The target is a HEAT repeat domain-containing protein from Enterobacteriaceae.

Target sequence: MLSEIVDRLIALTKEREPSVVIAAALALGEGAPDTSDVVECLMSLTENSEPLIKSAGATALGRLYRRRR

Starting minibinder sequence: SNDPPSDPEAILIILEVAALIAQILRNYQKMMASKSSKKRKRARKKIKKAARKAKKIIEDMPGNPNLQSLLAPIEKIL

Folding the sequences together gives this model.
């Protein structure tokens, strides 16, 4: 159940539409567990050529890390 | 590359759905971490409330495949 939603959000980060990618990344950062799949997904976004997607990936990683505590 | 902007209304709706999904995920983590059955029950209620809101929004936009892809996992929560 939870993993299915997380997997769908990960898939949405691979869409072409930047607004979809950004929204999915931020949702992952705010609520997803810090599994290797989520971390790898967000890390790959920080290498994206689009500046706003880069920023969303970095922001999401920061929020994910902060929530670990 | 940068294509022309998508429909501004669709962008806002996508962001609203994403916020509701984040609420689902956050409350699920609270539920799994909580030792209190009262707190778990409260978190479950918040999860279902956010899921119902997201489902209604997505159903009102049947032509958006990215939003539609979220419907199946959301319906399994309900």
């Amino acid at each position: 159940m939870l993993s299915e939603i997380v997997d769908r959000l990960i898939a949405l980060t691979k869409e072409r539409e930047p607004s979809v990618v950004i929204a999915a990344a931020l949702a992952l950062g705010e609520g997803a567990p810090d599994t290797s799949d989520v971390v790898e997904c967000l890390m790959s976004l920080t290498e994206n050529s689009e500046p706003l997607i880069k920023s969303a990936g970095a922001t999401a990683l920061g929020r994910l890390y902060r929530r670990r505590r | 590359s940068n294509d022309p902007p998508s429909d501004p209304e669709a962008i806002l709706i996508i962001l609203e759905v994403a916020a509701l999904i984040a609420q689902i995920l956050r409350n699920y983590q609270k539920m799994m971490a909580s030792k209190s059955s009262k707190k778990r029950k409260r978190a479950r209620k918040k999860i279902k409330k956010a899921a119902r809101k997201a489902k209604k929004i997505i159903e009102d936009m049947p032509g958006n495949p990215n939003l539609q892809s979220l419907l199946a996992p959301i319906e399994k929560i309900l």

All structures and effects on binding described here are computed predictions, presumably reasonable guesses but not measurements.

With the starting design as the reference, what does L25V do? L25, in binder helix 1, rests against target L2, I5, G31 and A32.

Result: Predicted binding is far weaker, and the candidate has no reliable placement on the target. Valine is probably too short to fill this hydrophobic site, and its branching near the backbone suits a helix less well.

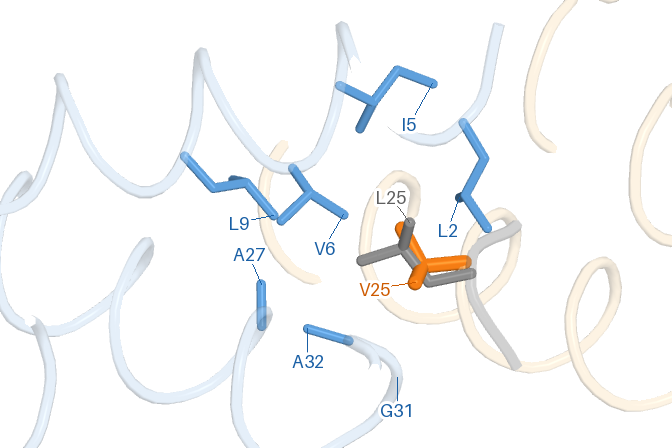
L25V is shown with the old side chain in gray, the new one in orange, and target residues including L2, I5, G31 and A32 in blue. Throughout, dashed lines are the polar contacts of just the one model drawn; the text goes by what most predictions agree on, which may be fewer bonds.

How does A18E+A22V+R26T+Y28S compare? In binder helix 1, A18 contacts target A23, A22 grazes target A27, E30 and G31, R26 forms a salt bridge with target E30, and Y28 lies against target L2.

Result: The candidate ranks lower, and the binder shifts. E18 contacts target L12, A23 and A24, hydrogen bonding to the A24 backbone, while V22 meets target A27 and S28 stays on target L2. T26 cannot keep the salt bridge, which may contribute, though no change is tested alone.

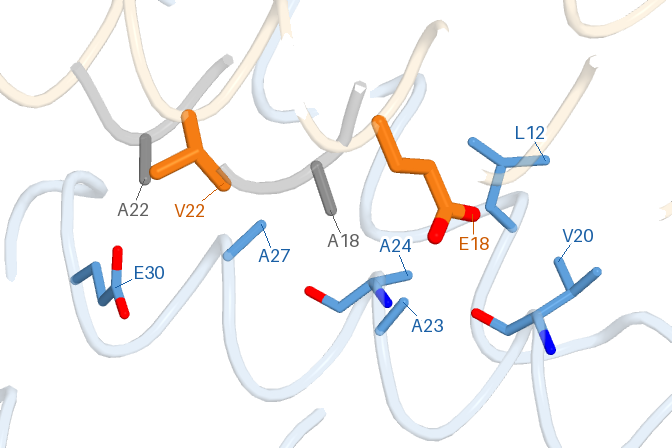
A18E+A22V is shown with target L12, A23, A24 and A27.

What happens when R26Y replaces the binder arginine that pairs with target E30?

Result: The modelled interaction gets weaker. Y26 only brushes target E30 and G31, and binder I11, L15 and L25 each lose some packing. A neutral ring is probably a poor substitute for a flexible, positive side chain beside this glutamate.

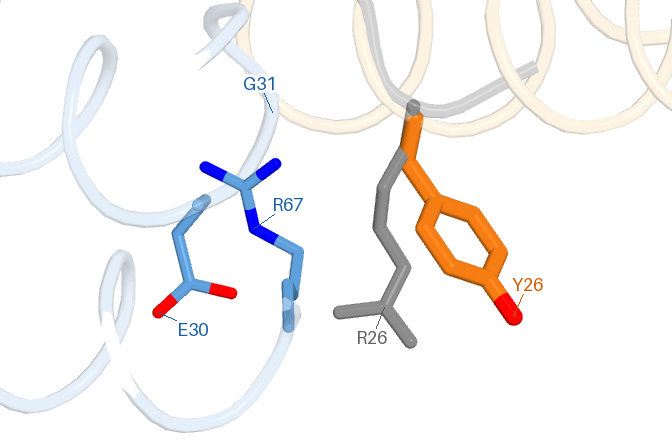
R26Y appears beside target E30, G31 and R67.

L70, in binder helix 3, sits against target R8 and L12. How does L70E fare?

Result: It is far inferior by the score, with no dependable binding position. Although glutamate could in principle pair with target R8, the site seems to need hydrophobic packing against the leucine and the arginine's carbon chain.

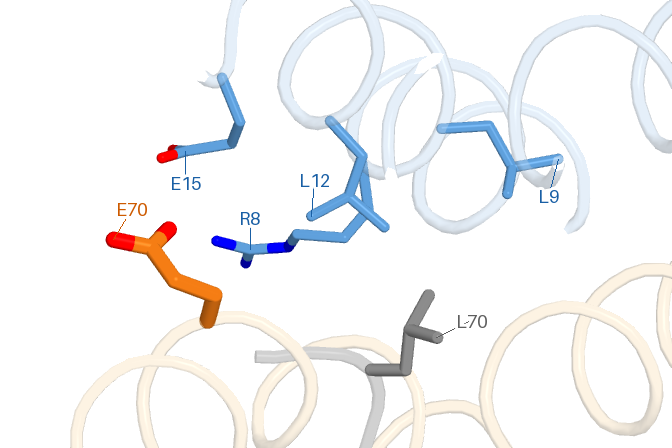
L70E is overlaid on the reference pose, near target R8, L9, L12 and E15.

What follows from S1V+N2R+D3L+I24E? In the binder's opening loop, S1 grazes target E50, N2 has no consistent partner and D3 forms a salt bridge with target R16. In helix 1, I24 lightly touches target I5.

Result: This candidate ranks far lower, and no convincing complex emerges. Removing the salt bridge or putting a charge near hydrophobic target I5 could be responsible, but the effects cannot be separated.

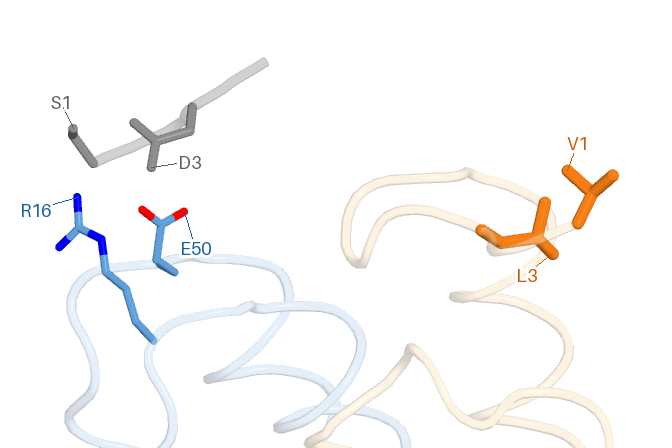
S1V+D3L is overlaid on the reference pose, with target R16 and E50.

Binder Y28 leans on target L2. What is the effect of Y28R?

Result: Predicted binding is weaker. R28 still reaches target L2, so the contacts do not explain the drop. An aromatic ring may simply cover a leucine better than a charged chain does.

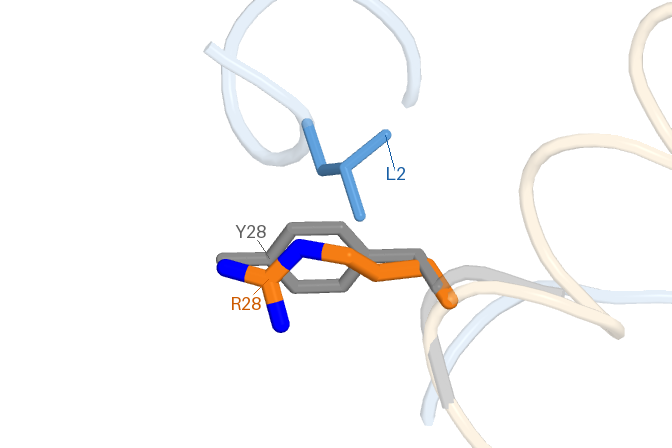
Y28R is shown next to target L2.

Where does L25F rank, with an aromatic ring replacing the binder leucine among target L2, I5, G31 and A32?

Result: It ranks lower than the reference. F25 keeps target I5 and G31 and adds V6, L9 and A27, but leaves L2 and A32. The rigid ring probably fits the shape of the site less well, despite being hydrophobic.

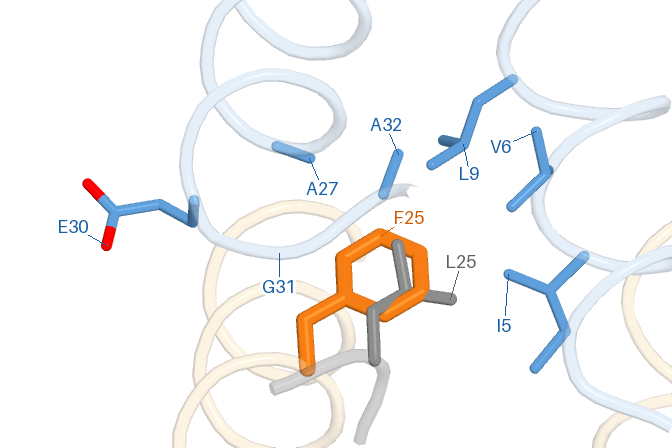
L25F is shown among target I5, V6, L9, A27 and G31.

How does I11Y+L25H+Q29E+L70E fare? Binder I11 contacts target S19, L25 occupies the site around target L2 and I5, Q29 hydrogen bonds to the target G31 backbone, and L70 meets target R8 and L12.

Result: The modelled interaction gets much weaker, leaving the binder's position uncertain. L70E has a similar effect alone and may be sufficient here, so little can be concluded about the other changes.

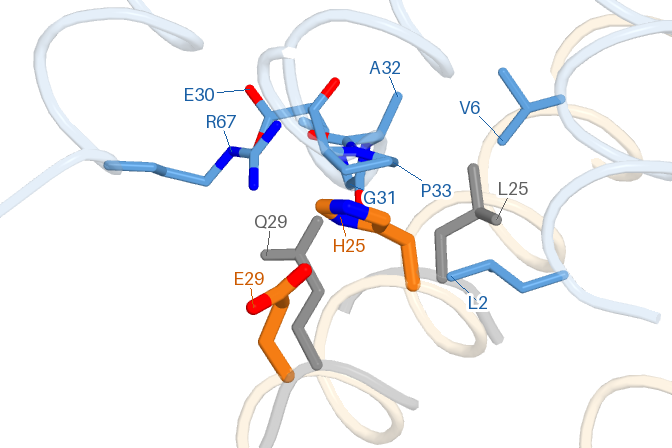
L25H+Q29E is overlaid on the reference pose, near target L2, G31, A32 and P33.

What does L25M do, putting an unbranched side chain where the binder leucine meets target L2, I5, G31 and A32?

Result: Predicted binding is far stronger, and this candidate becomes the reference. M25 keeps all those partners and also reaches target L9. Binder A22, R26 and Y28 gain packing against target E30, G31 and M1, respectively, while I11 loses it against target S19. Methionine's length and flexibility probably let it fill the site more fully than leucine and adapt better than phenylalanine.

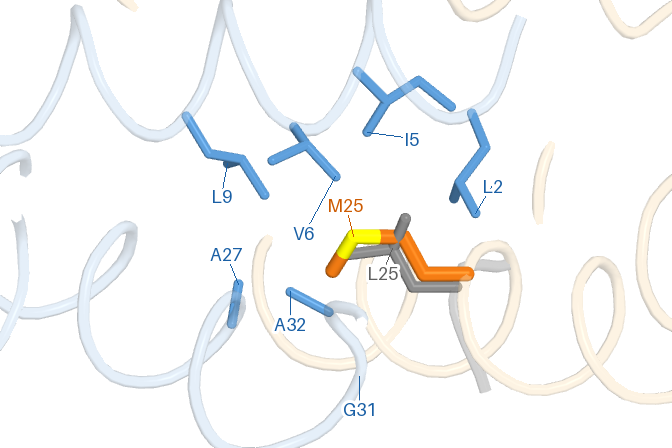
L25M is shown among target L2, I5, L9, G31 and A32.

Binder M25 now lies among target L2, I5, L9, G31 and A32. How does M25Q compare?

Result: It is far inferior by the score and cannot be placed with confidence. Glutamine resembles methionine in length, which suggests that the trouble is burying a polar amide among hydrophobic residues.

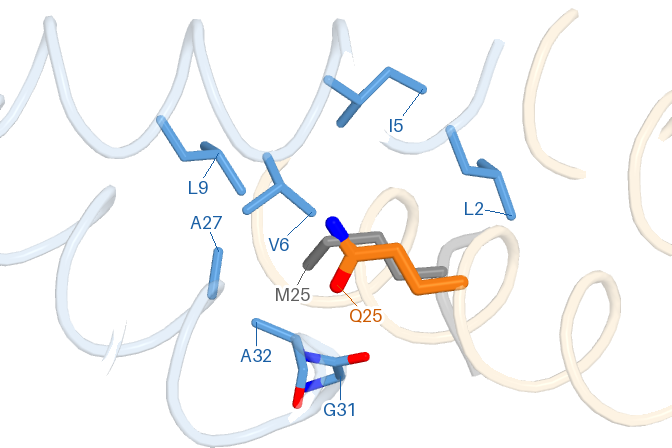
M25Q is shown with target L2, I5, L9, G31 and A32.

What comes of D3W+R26L+Y28D+S69Q? Binder D3 pairs with target R16, and R26 contacts target E30 and G31, hydrogen bonding to the E30 backbone near the target's positive R67. Binder Y28 covers target M1 and L2, while S69 makes a backbone hydrogen bond to target R8.

Result: The candidate ranks lower. W3 has no stable partner, L26 contacts target G31 and R67, D28 keeps only target M1, and Q69 merely skims the surface. The lost polar bonds and packing may together outweigh any relief of repulsion from target R67.

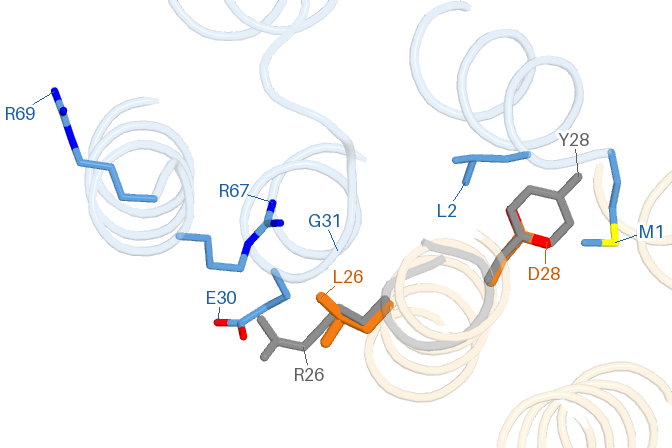
R26L+Y28D is shown with target M1, L2, E30, G31 and R67.

I14, in binder helix 1, rests on target S19 and V20. What does I14E do?

Result: Predicted binding is about the same, and the reference keeps I14. E14 hydrogen bonds to target S19, which may compensate for the packing it gives up.

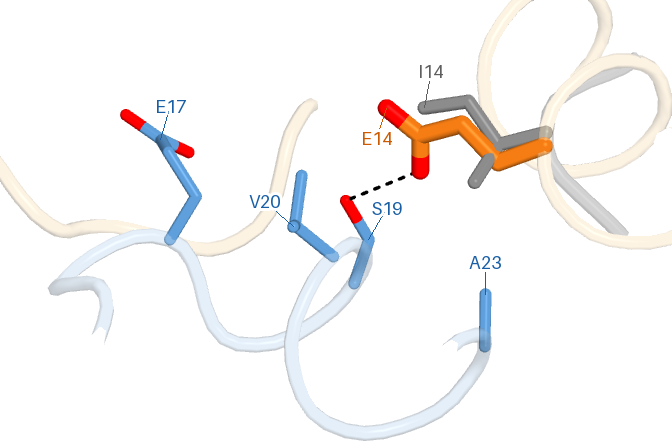
I14E appears beside target E17, S19, V20 and A23.

What about I14K, which gives a positive charge to the same binder position against target S19 and V20?

Result: The modelled interaction gets much weaker. K14 retains only target V20, while binder L15 loses target A23 and binder R26 loses target G31. Unlike glutamate, lysine gains no hydrogen bond to target S19 and may unsettle the helix's packing, though this only partly explains so large a drop.

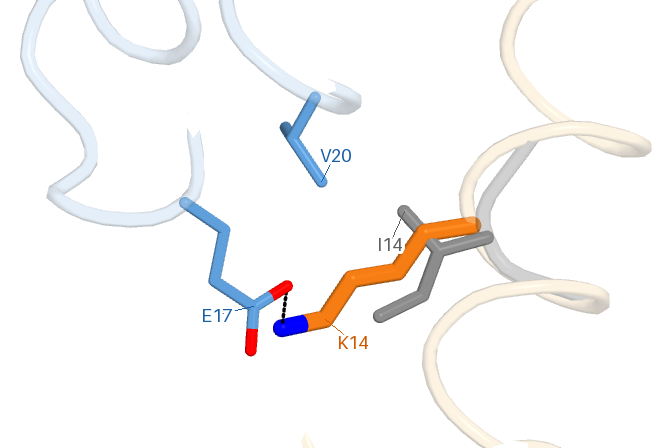
I14K is shown near target E17 and V20, with the reference binder overlaid on the new pose.

I77, near the end of binder helix 3, touches target M1 and I5. How does I77F rank?

Result: It ranks higher, so I77F joins L25M in the reference. F77 has the same partners, while binder I21 gains contact with target I5 and binder P73 with target R8. The larger ring probably covers this hydrophobic patch better and helps both helices settle.

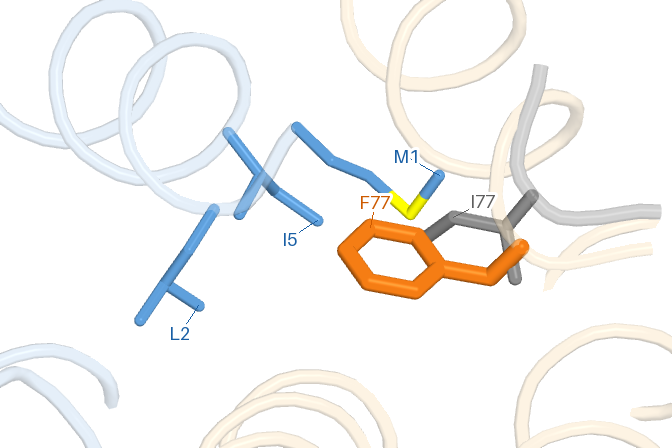
I77F is shown with target M1, L2 and I5.

What is the effect of R26K+L70V+P73A+F77Y? Binder R26 has a salt bridge and a hydrogen bond with target E30. In binder helix 3, L70 meets target R8 and L12, P73 meets target E4, I5 and R8, and F77 meets target M1 and I5.

Result: The candidate is inferior by the score. K26 keeps the salt bridge, A73 keeps proline's partners, and Y77 contacts target I5 and hydrogen bonds to the target M1 backbone. V70, however, hardly reaches target R8 and L12. That shortening is a plausible cause, though it is not isolated.

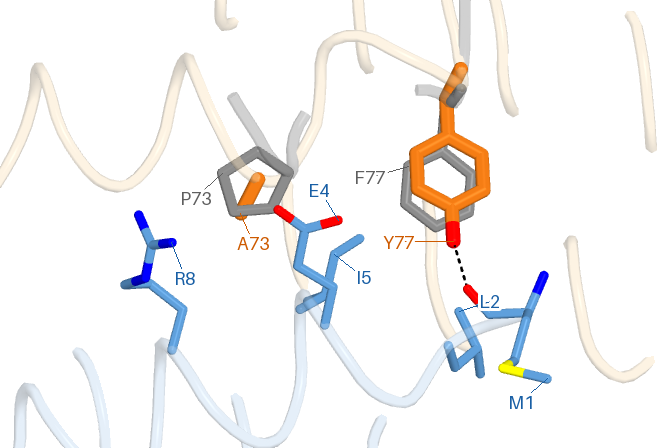
P73A+F77Y is shown with target M1, E4, I5 and R8.

How does I11A+I14Y+K48L+N66Y compare? Binder I11 grazes target S19, I14 rests against that serine, and K48 in helix 2 has no regular target contact. N66, in binder helix 3, touches target L12, E15 and V20.

Result: Predicted binding is stronger, and all four changes enter the reference. Y14 covers target S19 and V20, and Y66 adds target E17 to asparagine's partners. A11 remains marginal and L48 still lacks a partner, while binder M25 loses contact with target A27 and R26 its hydrogen bond to target E30. Broader packing by the tyrosines may explain the gain, but no single change can be credited.

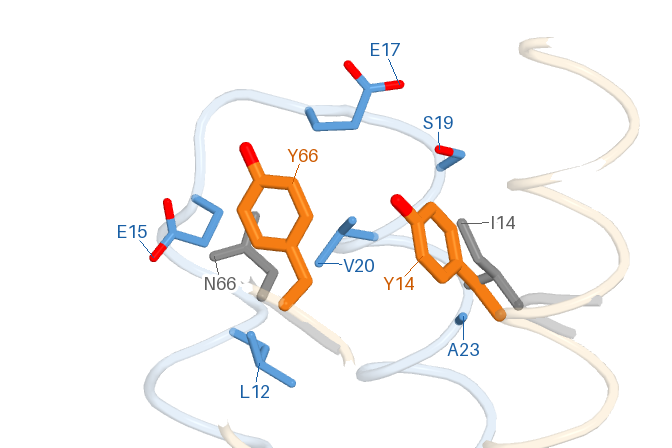
I14Y+N66Y is shown with target L12, E15, E17, S19 and V20.

What happens with A18L+A22R+L70W+F77I? Binder A18 lies against target A23 and A27, A22 against target E30, L70 against target R8 and L12, and F77 against target M1, L2 and I5.

Result: The candidate ranks far lower, and the binder moves on the target. L18 contacts target L12 and A23, R22 forms a salt bridge with target E30, and W70 meets target I5, R8 and L9, while I77 scarcely reaches target I5. The added bulk probably disturbs a close fit, and F77I also undoes a previously favorable change.

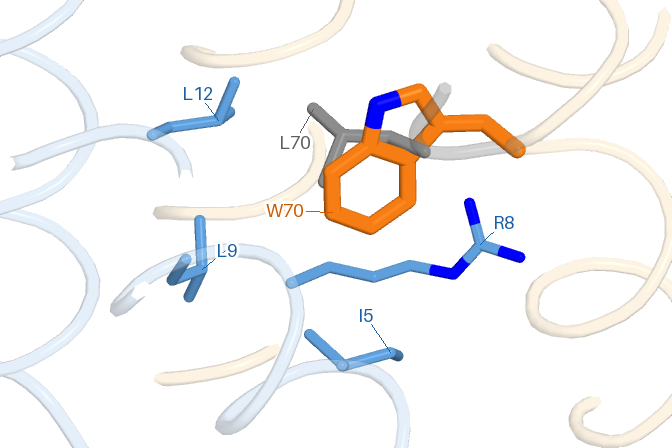
L70W is shown among target I5, R8, L9 and L12.

The highest-ranked design carries I11A+I14Y+L25M+K48L+N66Y+I77F. It is far superior to the start by the score, and its interface is predicted with confidence.

Its sequence is: SNDPPSDPEAALIYLEVAALIAQIMRNYQKMMASKSSKKRKRARKKILKAARKAKKIIEDMPGNPYLQSLLAPIEKFL

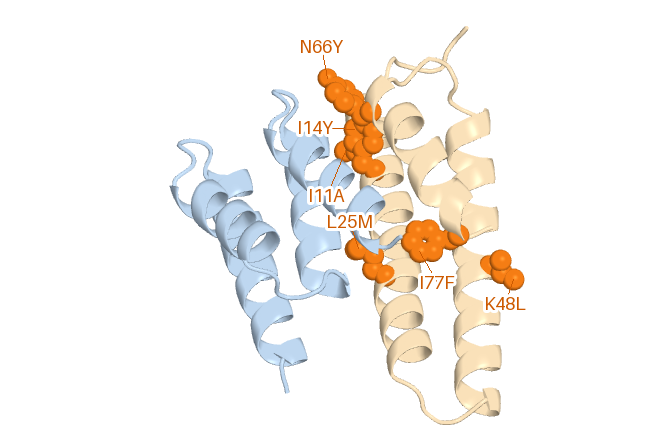
The whole final complex is shown with the target in pale blue, the binder in pale orange, and side chains that differ from the start as orange spheres.

Against this target, the predictions favor a close, largely hydrophobic fit along binder helices 1 and 3. The clearest preference is at binder position 25, where flexible, nonpolar methionine reaches target L2, I5 and L9. They also favor phenylalanine at 77 over target M1 and I5, leucine at 70 against target R8 and L12, tyrosine at 28 on target L2, and arginine over tyrosine at 26 beside target E30. Tyrosines at binder positions 14 and 66, around target V20, are supported only as part of a group of changes, and the case for keeping small residues at 18 and 22 is similarly indirect.

The predictions disfavor short, aromatic or polar side chains at binder position 25, glutamate at 70, arginine at 28, and lysine at 14, where glutamate is tolerated. They also suggest avoiding a new hydrogen bond or salt bridge when it comes with a shift in how the helices sit on the target.